Target, an acyl carrier protein from Gammaproteobacteria: MEKYSIAQQALLAEVGRILDEPDIRPTDHFIELGGNSMLALQVASMLKEQQIEINVAQLLGDRLENVFIEFTETQLESCE

Starting antibody Fv: VH: EVKLHQSGAELVNPGASVKISCKAPGYNITKIIVEWVKQRPGHGLEWIGEISARYDATNYNEKFKDKATFTADTSSNTAYMQLSSLTSDDSAVYYCAKDFPKYWGQGTTVTVSS VL: DIELTQSPSSMYASLGERVTITCKASQDIKKYLNWFQQKPGKSPKTLIYHATRLADGVPSRFSGSGSGQDYSLIISSLEFEDMGIYYCLQANRVPFTFGGGTKLELK

Predicted starting complex, target first:
Amino acid sequence: MEKYSIAQQALLAEVGRILDEPDIRPTDHFIELGGNSMLALQVASMLKEQQIEINVAQLLGDRLENVFIEFTETQLESCE
Amino acid sequence: EVKLHQSGAELVNPGASVKISCKAPGYNITKIIVEWVKQRPGHGLEWIGEISARYDATNYNEKFKDKATFTADTSSNTAYMQLSSLTSDDSAVYYCAKDFPKYWGQGTTVTVSS
Amino acid sequence: DIELTQSPSSMYASLGERVTITCKASQDIKKYLNWFQQKPGKSPKTLIYHATRLADGVPSRFSGSGSGQDYSLIISSLEFEDMGIYYCLQANRVPFTFGGGTKLELK
């Protein structure tokens, strides 16, 4: 039984929110759900605010489960 | 340099519990996903699971779901793993890590005595 | 669970030698494959992430290759400091799983 990481689930949640689509599945394609390049940039921008970076080309061309997820490095406001 | 800092070594009795802390200086605990890993000599490395305070989410390896409990305390900026009902099989080095994991803590040795 | 089979389990190599360590996954892991080095008494140190990306501060003699189910770690010219145990890890699906390790000993 396949189980997705927290980071992969976060991508699915943001795609669902931006496309107003409650039934997002990991095997779906962003474009087939009604996405486009402008909406893909919005997904990427929202995830980046949460320190998650995605490959936008993969979001446009591959299943959601295949989109590579990376984490940005950000210092805390109270860092040390 | 990204570096995670874990609490110190623990010597505990069978049947007790232990709570290991993990801090990521320079990062807000609500902005990272913390991975937990077990290492025993002769048994290699085992992923215990992960927690995100941001997404209020946990994933546990089925093998450890009745052994480990993850929490995060945003006020102290600290992630925790509690191990319960300790036996000799739980004697190991435990790591916290972040980013799939890419960055590792220094490890916390837990020794379960008789 | 996704099984990672690492080869060889141990090896001896000479300084300056090209070393290749392989990791085979039981299914496609979409390049969610990391390589670590661990020296005795130390925590793991990530060398390669996402199959091919060199981690910060890691010497350029280390490289990674592969896709799908087959991945390799390459040390182009072995240095004295490269002795230790090397592990692969997949993070495509939970539970994340590790290879059994490769002990690299200097001749």
């Amino acid at each position: 039984m396949e189980k997705y990481s927290i980071a992969q689930q976060a991508l699915l949640a943001e795609v669902g929110r931006i496309l107003d689509e409650p039934d997002i599945r990991p095997t779906d394609h962003f474009i087939e759900l009604g996405g486009n390049s402008m909406l893909a940039l919005q997904v990427a921008s929202m995830l980046k605010e949460q320190q998650i970076e995605i490959n936008v080309a993969q979001l446009l061309g591959d299943r959601l489960e295949n989109v590579f997820i990376e984490f940005t490095e950000t210092q805390l406001e109270s860092c040390e | 340099e990204v570096k995670l800092h874990q609490s110190g070594a623990e010597l505990v009795n069978p049947g007790a519990s232990v709570k290991i802390s993990c801090k990521a200086p320079g990062y807000n605990i609500t902005k990272i996903i913390v991975e937990w890993v077990k290492q025993r000599p002769g048994h290699g490395l085992e992923w215990i699971g992960e927690i995100s305070a941001r997404y209020d989410a946990t994933n546990y390896n089925e093998k450890f779901k009745d052994k480990a409990t993850f929490t995060a305390d945003t006020s102290s900026n600290t992630a925790y793993m509690q191990l319960s009902s300790l036996t000799s099989d739980d004697s190991a080095v435990y790591y916290c890590a972040k980013d799939f994991p890419k960055y590792w803590g220094q490890g916390t040795t837990v020794t379960v005595s008789s | 669970d996704i099984e990672l089979t690492q080869s060889p389990s141990s090896m001896y190599a000479s300084l300056g030698e090209r070393v290749t360590i392989t990791c085979k996954a039981s299914q496609d892991i979409k390049k969610y494959l990391n390589w670590f080095q661990q020296k005795p008494g130390k925590s793991p140190k990530t060398l390669i992430y996402h199959a091919t990306r060199l981690a910060d501060g890691v010497p350029s003699r280390f490289s990674g290759s592969g896709s799908g189910q087959d991945y390799s770690l390459i040390i182009s010219s072995l240095e004295f400091e490269d002795m230790g145990i090397y592990y692969c890890l997949q993070a495509n699906r939970v539970p994340f799983t590790f290879g059994g390790g490769t002990k690299l000993e200097l001749k």

The site combines the target's N-terminal stretch, Lys3 to Glu14, a patch around Gln50, and a run from Glu65 to Glu77 that mixes aromatic and acidic side chains. Binder residues are marked heavy or light, numbered sequentially along each chain; unmarked residues belong to the target. All structures and binding outcomes here are predictions from modeled complexes, not measurements.

The first candidate is heavy Ile33→Phe/light His50→Trp/light Arg93→Val; predicted binding deteriorates relative to the starting design, which remains the running best. Originally, heavy Ile33 rests against Ile6, Ala7 and Phe71, light His50 against Phe68, and light Arg93 against Tyr4 while pairing with Glu65. The candidate yields no reliable complex. Crowding by the larger rings or loss of the salt bridge could be responsible.

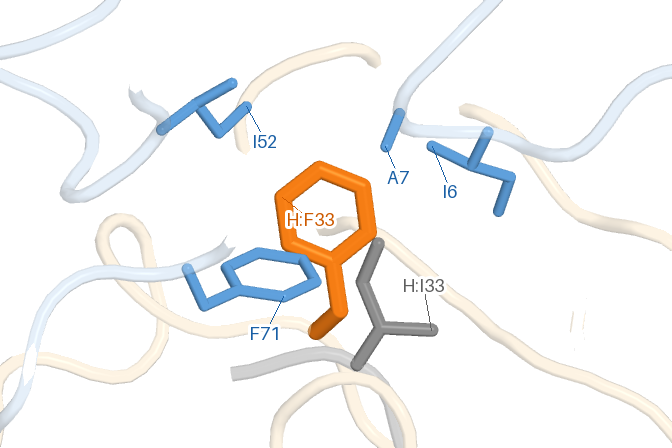
Heavy Ile33→Phe near Ile6, Ala7, Ile52 and Phe71, with the old side chain gray, the new one orange and target residues blue. Throughout, dashed lines are the polar contacts of just the one model drawn; the text goes by what most predictions agree on, which may be fewer bonds.

Computationally, the binder carrying heavy Ala57→Leu/heavy Phe100→Gly/light Lys31→Gly binds far more favorably and becomes the running best. In CDR-H2, heavy Leu57 keeps alanine's contact with Ile6 and reaches Gln9. In CDR-H3, heavy Gly100 only grazes Phe71, where phenylalanine covered Ala7, Ile69 and Phe71. Light position 31 makes no lasting contact either way. Heavy Arg54 and Tyr55 newly engage Glu14, and the tyrosine reaches Ala13, while light Val94 loosens from Tyr4 and Ser5. The binder may be reseating along the helix, but no single replacement can be credited.

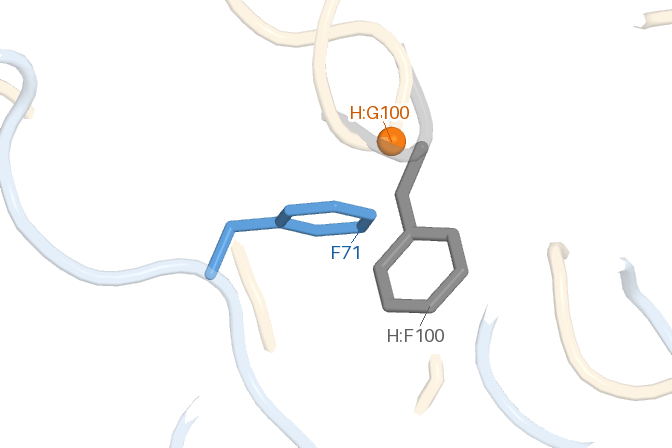
Heavy Phe100→Gly beside Phe71, with the old binder laid onto the new pose.

Following heavy Arg54→His, the binder is predicted to hold the target more tightly, and the replacement is kept. Histidine preserves this CDR-H2 position's packing on Gln50 but gives up the salt bridge with Glu14, and heavy Lys102 loses a hydrogen bond to the Phe71 backbone. These losses do not explain the gain; a compact ring may simply cost less to immobilize than arginine.

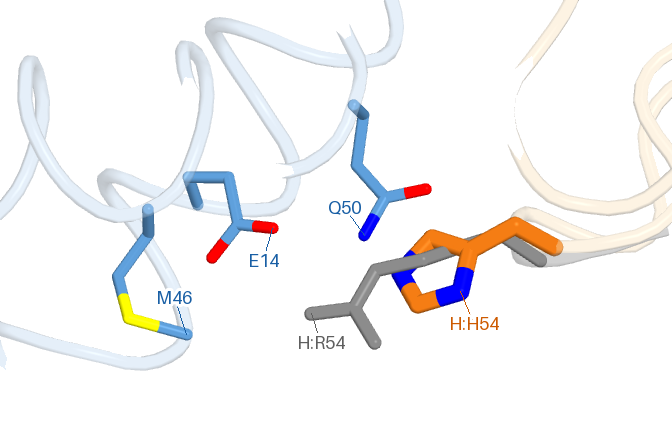
Heavy Arg54→His with Glu14, Met46 and Gln50.

Light Ala91→Ser has no appreciable effect on modeled binding and is set aside. Alanine at this CDR-L3 position has no stable partner, and serine only brushes Ser5, so the added hydroxyl appears to find little to do.

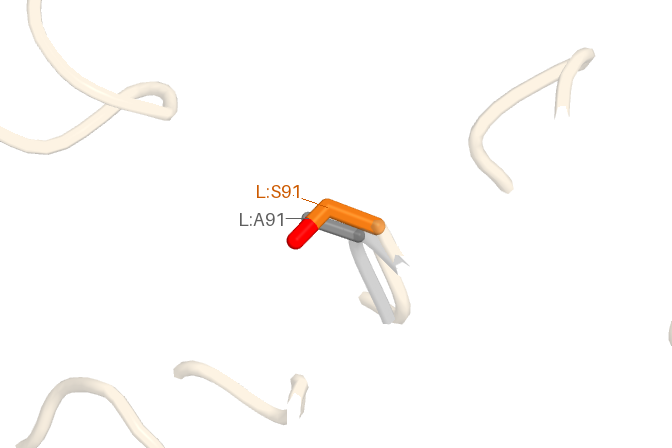
Light Ala91→Ser, with no target residue close enough to be drawn.

For heavy Ile51→Met/heavy Tyr103→Ser/light Asp56→Ser, the predicted binding call is essentially unchanged, and the running best stands. Heavy position 51 skims Ile6 with either side chain. Light Ser56 removes a negative charge near Glu73, but heavy Ser103 forfeits tyrosine's hydrogen bond to that same glutamate. Heavy Lys102 regains its bond to the Phe71 backbone. Gains and losses may cancel.

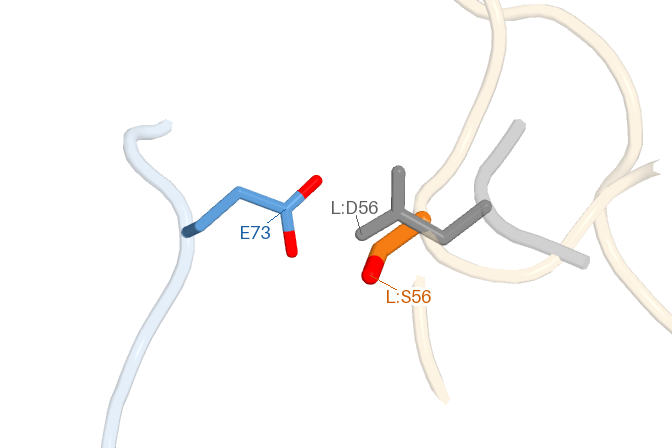
Light Asp56→Ser beside Glu73.

In terms of predicted binding, heavy Asn28→Ser is neither a gain nor a loss, and it is not adopted here. This CDR-H1 asparagine touches Leu76 in the starting design but has no persistent contact in the running best, and serine has none either.

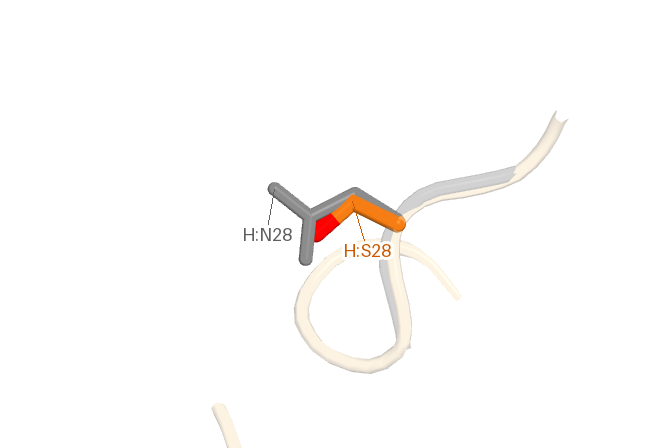
Heavy Asn28→Ser, with no target residue close enough to be drawn.

The next candidate is heavy Asn28→Ser/heavy Asp99→Ser/heavy Pro101→Ile; predicted binding improves, and all three go forward. Heavy Ser99 retains aspartate's packing on Phe71 and adds a hydrogen bond to Glu73. Around that glutamate, heavy Lys98 forms a salt bridge, heavy Val2 makes contact, and the close approach of light Asp56 disappears. Replacing an acid with a hydrogen-bond donor plausibly suits this acidic spot. Heavy positions 28 and 101 stay off the target, though removing proline could also help by reshaping CDR-H3.

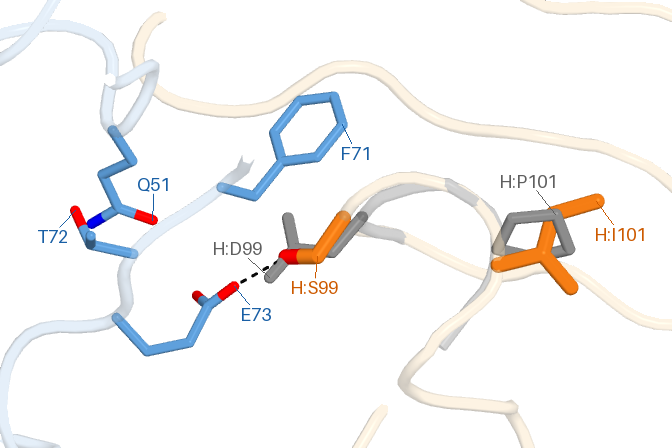
Heavy Asp99→Ser/heavy Pro101→Ile with Gln51, Phe71, Thr72 and Glu73.

In the model, the binder carrying heavy Ser99→Thr binds less favorably than the running best, so serine stays. Threonine still lies against Phe71 but lacks the hydrogen bond to Glu73. Heavy Val2 leaves Glu73 and heavy Ile33 leaves Phe71, and new polar contacts to Glu49, Gln50 and the Phe71 backbone do not compensate. The extra methyl may turn the hydroxyl away from its partner.

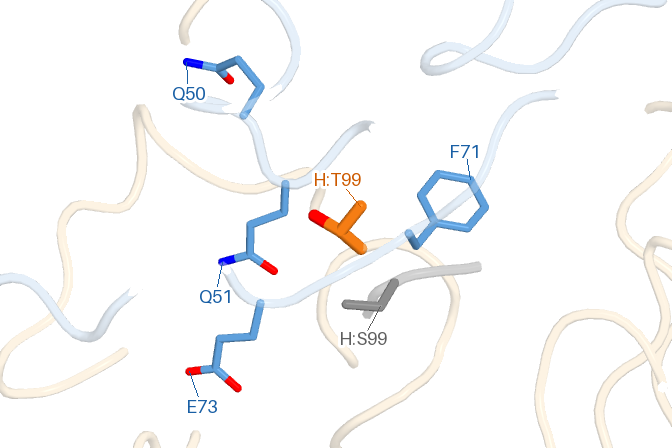
Heavy Ser99→Thr with Gln50, Gln51, Phe71 and Glu73.

Following heavy Gly26→Tyr/heavy Glu50→Tyr/heavy Asn59→Asp, the binder is expected to bind far less tightly, and the candidate is dropped. In the running best, heavy Gly26 skirts Leu76 and Glu77, while heavy Glu50 and Asn59 hydrogen-bond to the backbones of Ile6 and Tyr4. No dependable pose emerges for the candidate. Added bulk, an added charge or disruption of those backbone bonds could each contribute.

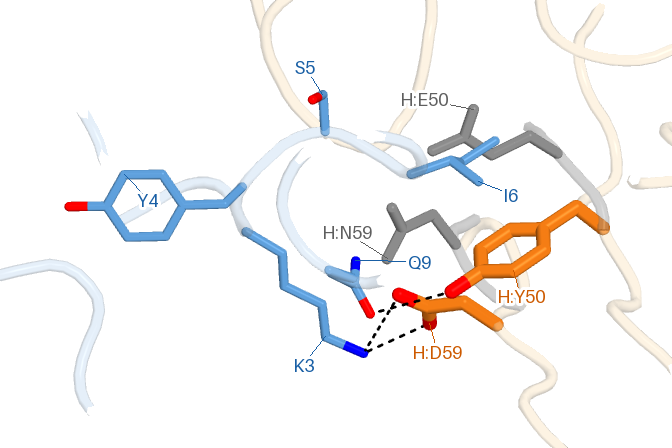
Heavy Asn59→Asp/heavy Glu50→Tyr with Lys3, Tyr4, Ser5, Ile6 and Gln9.

Light Arg53→Asn has little effect on predicted binding and is not retained. The CDR-L2 arginine pairs with Glu70, whereas the shorter, neutral asparagine does not settle on the target. Heavy Tyr27 picks up Gln75 as heavy Val2 loses Glu73. The salt bridge seems dispensable, perhaps because water competes for both charges.

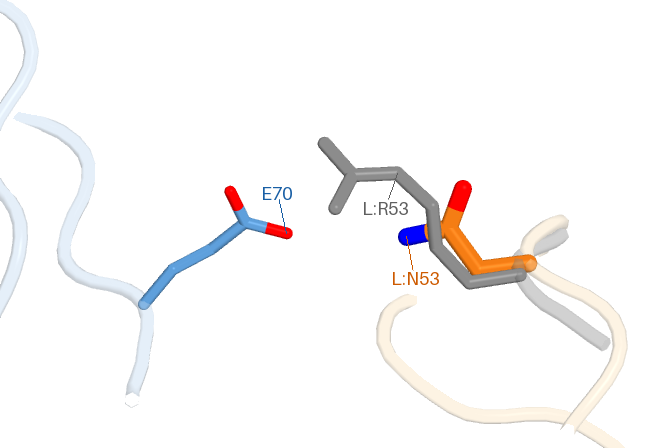
Light Arg53→Asn beside Glu70.

For heavy His54→Arg/heavy Tyr55→Phe/heavy Leu57→Ala, the predicted call is weaker binding, leaving the running best in place. Heavy Arg54 meets Gln50 without recovering its bridge to Glu14. Heavy Phe55 keeps Ala10 and Gln50 and adds Ile52, but loses Ala13 and, lacking a hydroxyl, the bond to Glu14. Heavy Ala57 falls short of Gln9, and heavy Ile33 comes off Phe71. The result agrees with the earlier preference for histidine, though it cannot isolate it.

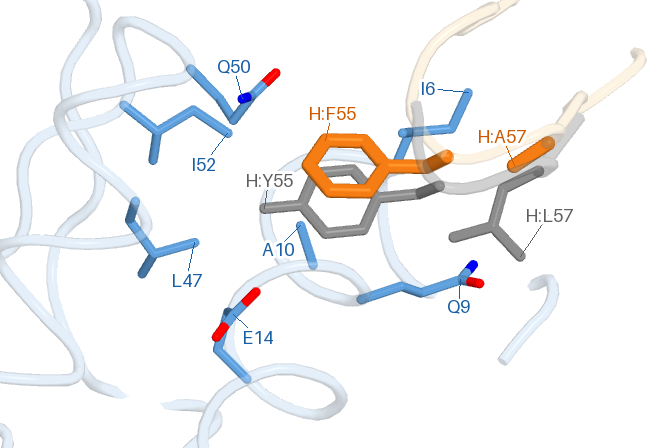
Heavy Tyr55→Phe/heavy Leu57→Ala with Ile6, Gln9, Ala10, Glu14, Gln50 and Ile52.

In terms of computed binding, heavy Asn59→Leu is about level with the running best, and asparagine stays. Leucine exchanges the hydrogen bond to the Tyr4 backbone for packing on Ser5 and Ile6. Polar and nonpolar contact appear to serve about equally at this CDR-H2 position.

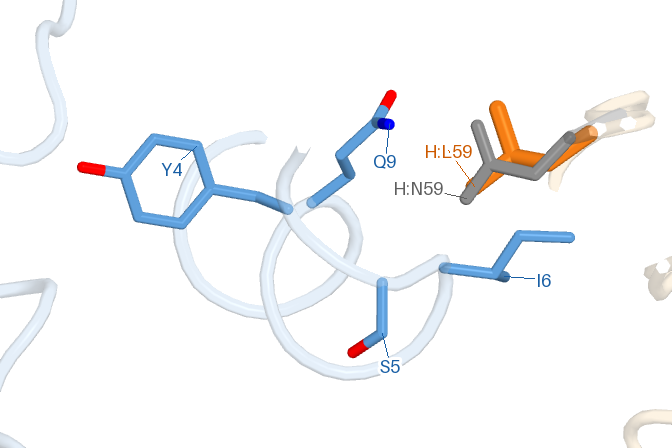
Heavy Asn59→Leu with Tyr4, Ser5, Ile6 and Gln9.

The next candidate is heavy Tyr55→Phe/heavy Leu57→Ala/heavy Gly100→Phe; predicted binding remains about the same, and none is kept. Heavy Phe55 trades Ala13 and Glu14 for Ile6 and Ile52, and heavy Ala57 again loses Gln9. Heavy Phe100 restores packing on Ala7, Ile69 and Phe71, which may offset those losses. Reversing two of the three earlier replacements behind the large gain costs little here, so neither heavy Leu57 nor Gly100 looks indispensable in this setting.

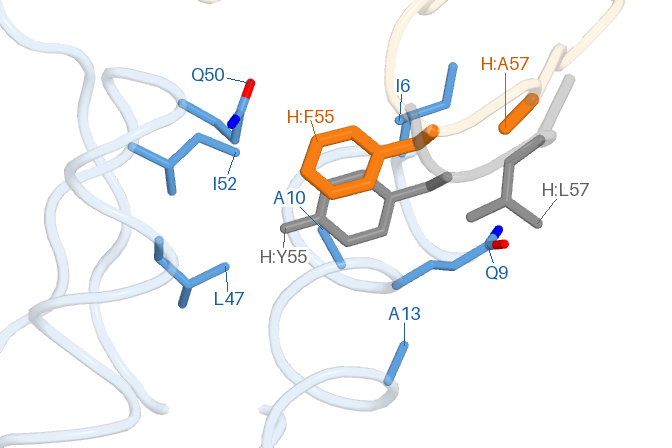
Heavy Tyr55→Phe/heavy Leu57→Ala with Ile6, Gln9, Ala10, Ala13, Gln50 and Ile52.

Computationally, the binder carrying heavy Tyr27→Phe/heavy Ile33→Arg/heavy Tyr55→Asn binds far less favorably and is discarded. No trustworthy complex is obtained. Phenylalanine cannot make heavy Tyr27's hydrogen bond to the Thr74 backbone, arginine brings a charge to the nonpolar Ile6, Ala7 and Phe71 patch, and asparagine removes the ring lying over Ala10. Burying that charge is a plausible cause, but the three effects cannot be separated.

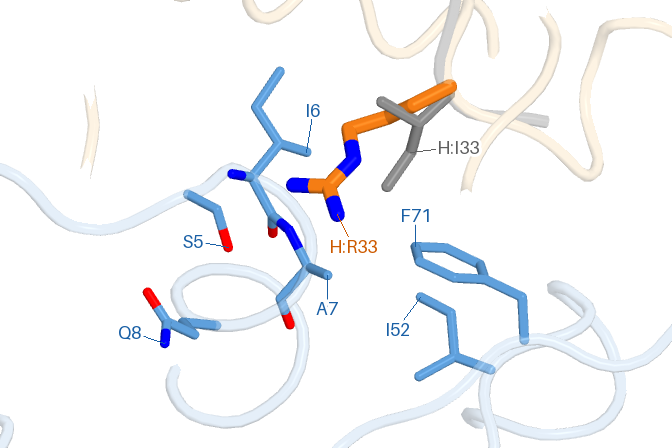
Heavy Ile33→Arg with Ile6, Ala7, Ile52 and Phe71, the variant laid onto the earlier design's pose.

Following light Val94→Ala, the binder is predicted to bind about as tightly as the running best, which is retained. Alanine sheds this CDR-L3 position's packing on Tyr4 and Ser5 but keeps its contact and backbone-to-backbone hydrogen bond with Lys3. Heavy Asn59 gains Ile6, while heavy Val2 loses Glu73. The main chain may matter more here than the side chain.

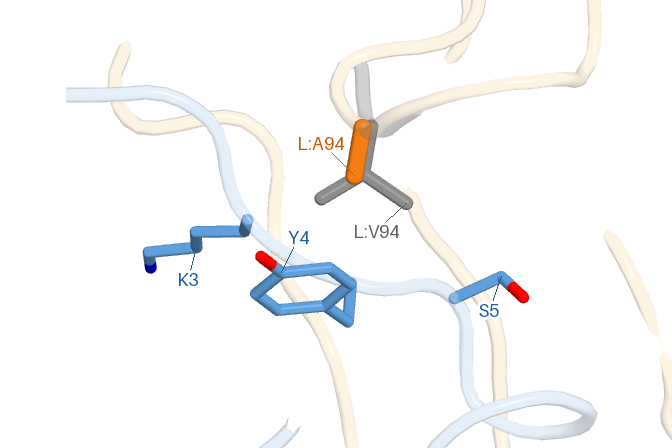
Light Val94→Ala with Lys3, Tyr4 and Ser5.

Light Asn92→Arg leaves modeled binding much as it is and does not go forward. A backbone hydrogen bond to Gln8 gives way to bonds with Asn66 and the Glu65 backbone, while light Lys30 loses its own bond to Asn66. The longer side chain seems only to redistribute polar contacts.

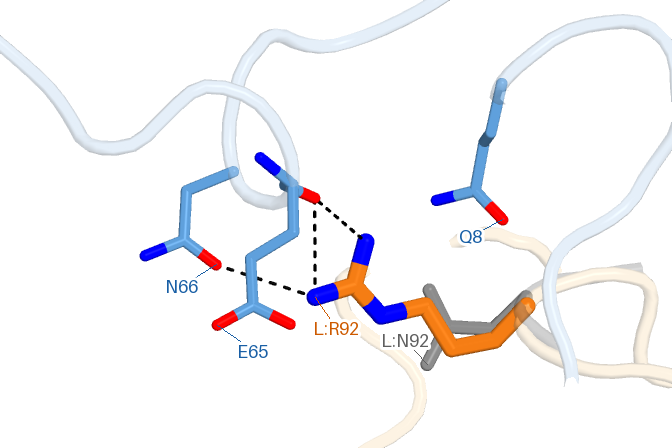
Light Asn92→Arg with Gln8, Glu65 and Asn66.

For light Val94→Ile, the predicted binding call is about unchanged, so valine stays. Isoleucine reproduces the packing on Lys3, Tyr4 and Ser5 and the backbone bond to Lys3, and heavy Asn59 adds a hydrogen bond to Gln9. Together with the alanine result, this suggests a position tolerant of different aliphatic sizes.

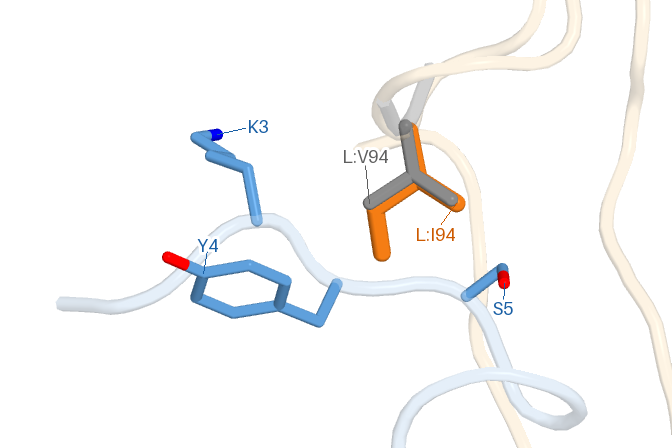
Light Val94→Ile with Lys3, Tyr4 and Ser5.

The overall best carries heavy Asn28→Ser/heavy Arg54→His/heavy Ala57→Leu/heavy Asp99→Ser/heavy Phe100→Gly/heavy Pro101→Ile/light Lys31→Gly. It is predicted to bind far better than the starting design, with a confidently modeled interface.

Final sequence: VH: EVKLHQSGAELVNPGASVKISCKAPGYSITKIIVEWVKQRPGHGLEWIGEISAHYDLTNYNEKFKDKATFTADTSSNTAYMQLSSLTSDDSAVYYCAKSGIKYWGQGTTVTVSS VL: DIELTQSPSSMYASLGERVTITCKASQDIKGYLNWFQQKPGKSPKTLIYHATRLADGVPSRFSGSGSGQDYSLIISSLEFEDMGIYYCLQANRVPFTFGGGTKLELK

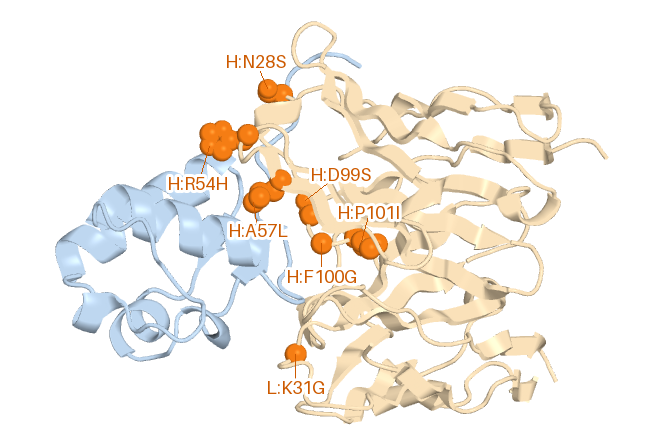
The whole final complex, target pale blue and binder pale orange, with side chains that differ from the start as orange spheres.

The predictions favor nonpolar cover for Ile6, Ala7 and Phe71, supplied by heavy Ile33, with an aromatic ring at heavy 55 over Ala10 and histidine rather than arginine at heavy 54 against Gln50. Heavy Leu57 extends the cover toward Gln9, although alanine is tolerated alongside heavy Phe55 and Phe100. At Glu73, they favor a small neutral hydrogen-bond donor, heavy Ser99, beside the positive heavy Lys98. Heavy Glu50 and light Val94 hold the target's N-terminal backbone, light Tyr32 and His50 cover Phe68, and light Arg93 pairs with Glu65, though these contacts' individual worth is untested.

Heavy 28 and 59 and light 53, 91, 92 and 94 accept the single replacements tried, and a salt bridge is no guarantee of better predicted binding. The models argue against threonine at heavy 99 and probably an acid there. With less certainty, since these occur only in combinations, they also argue against bulk or positive charge at heavy 33 and large rings at heavy 26, heavy 50 or light 50.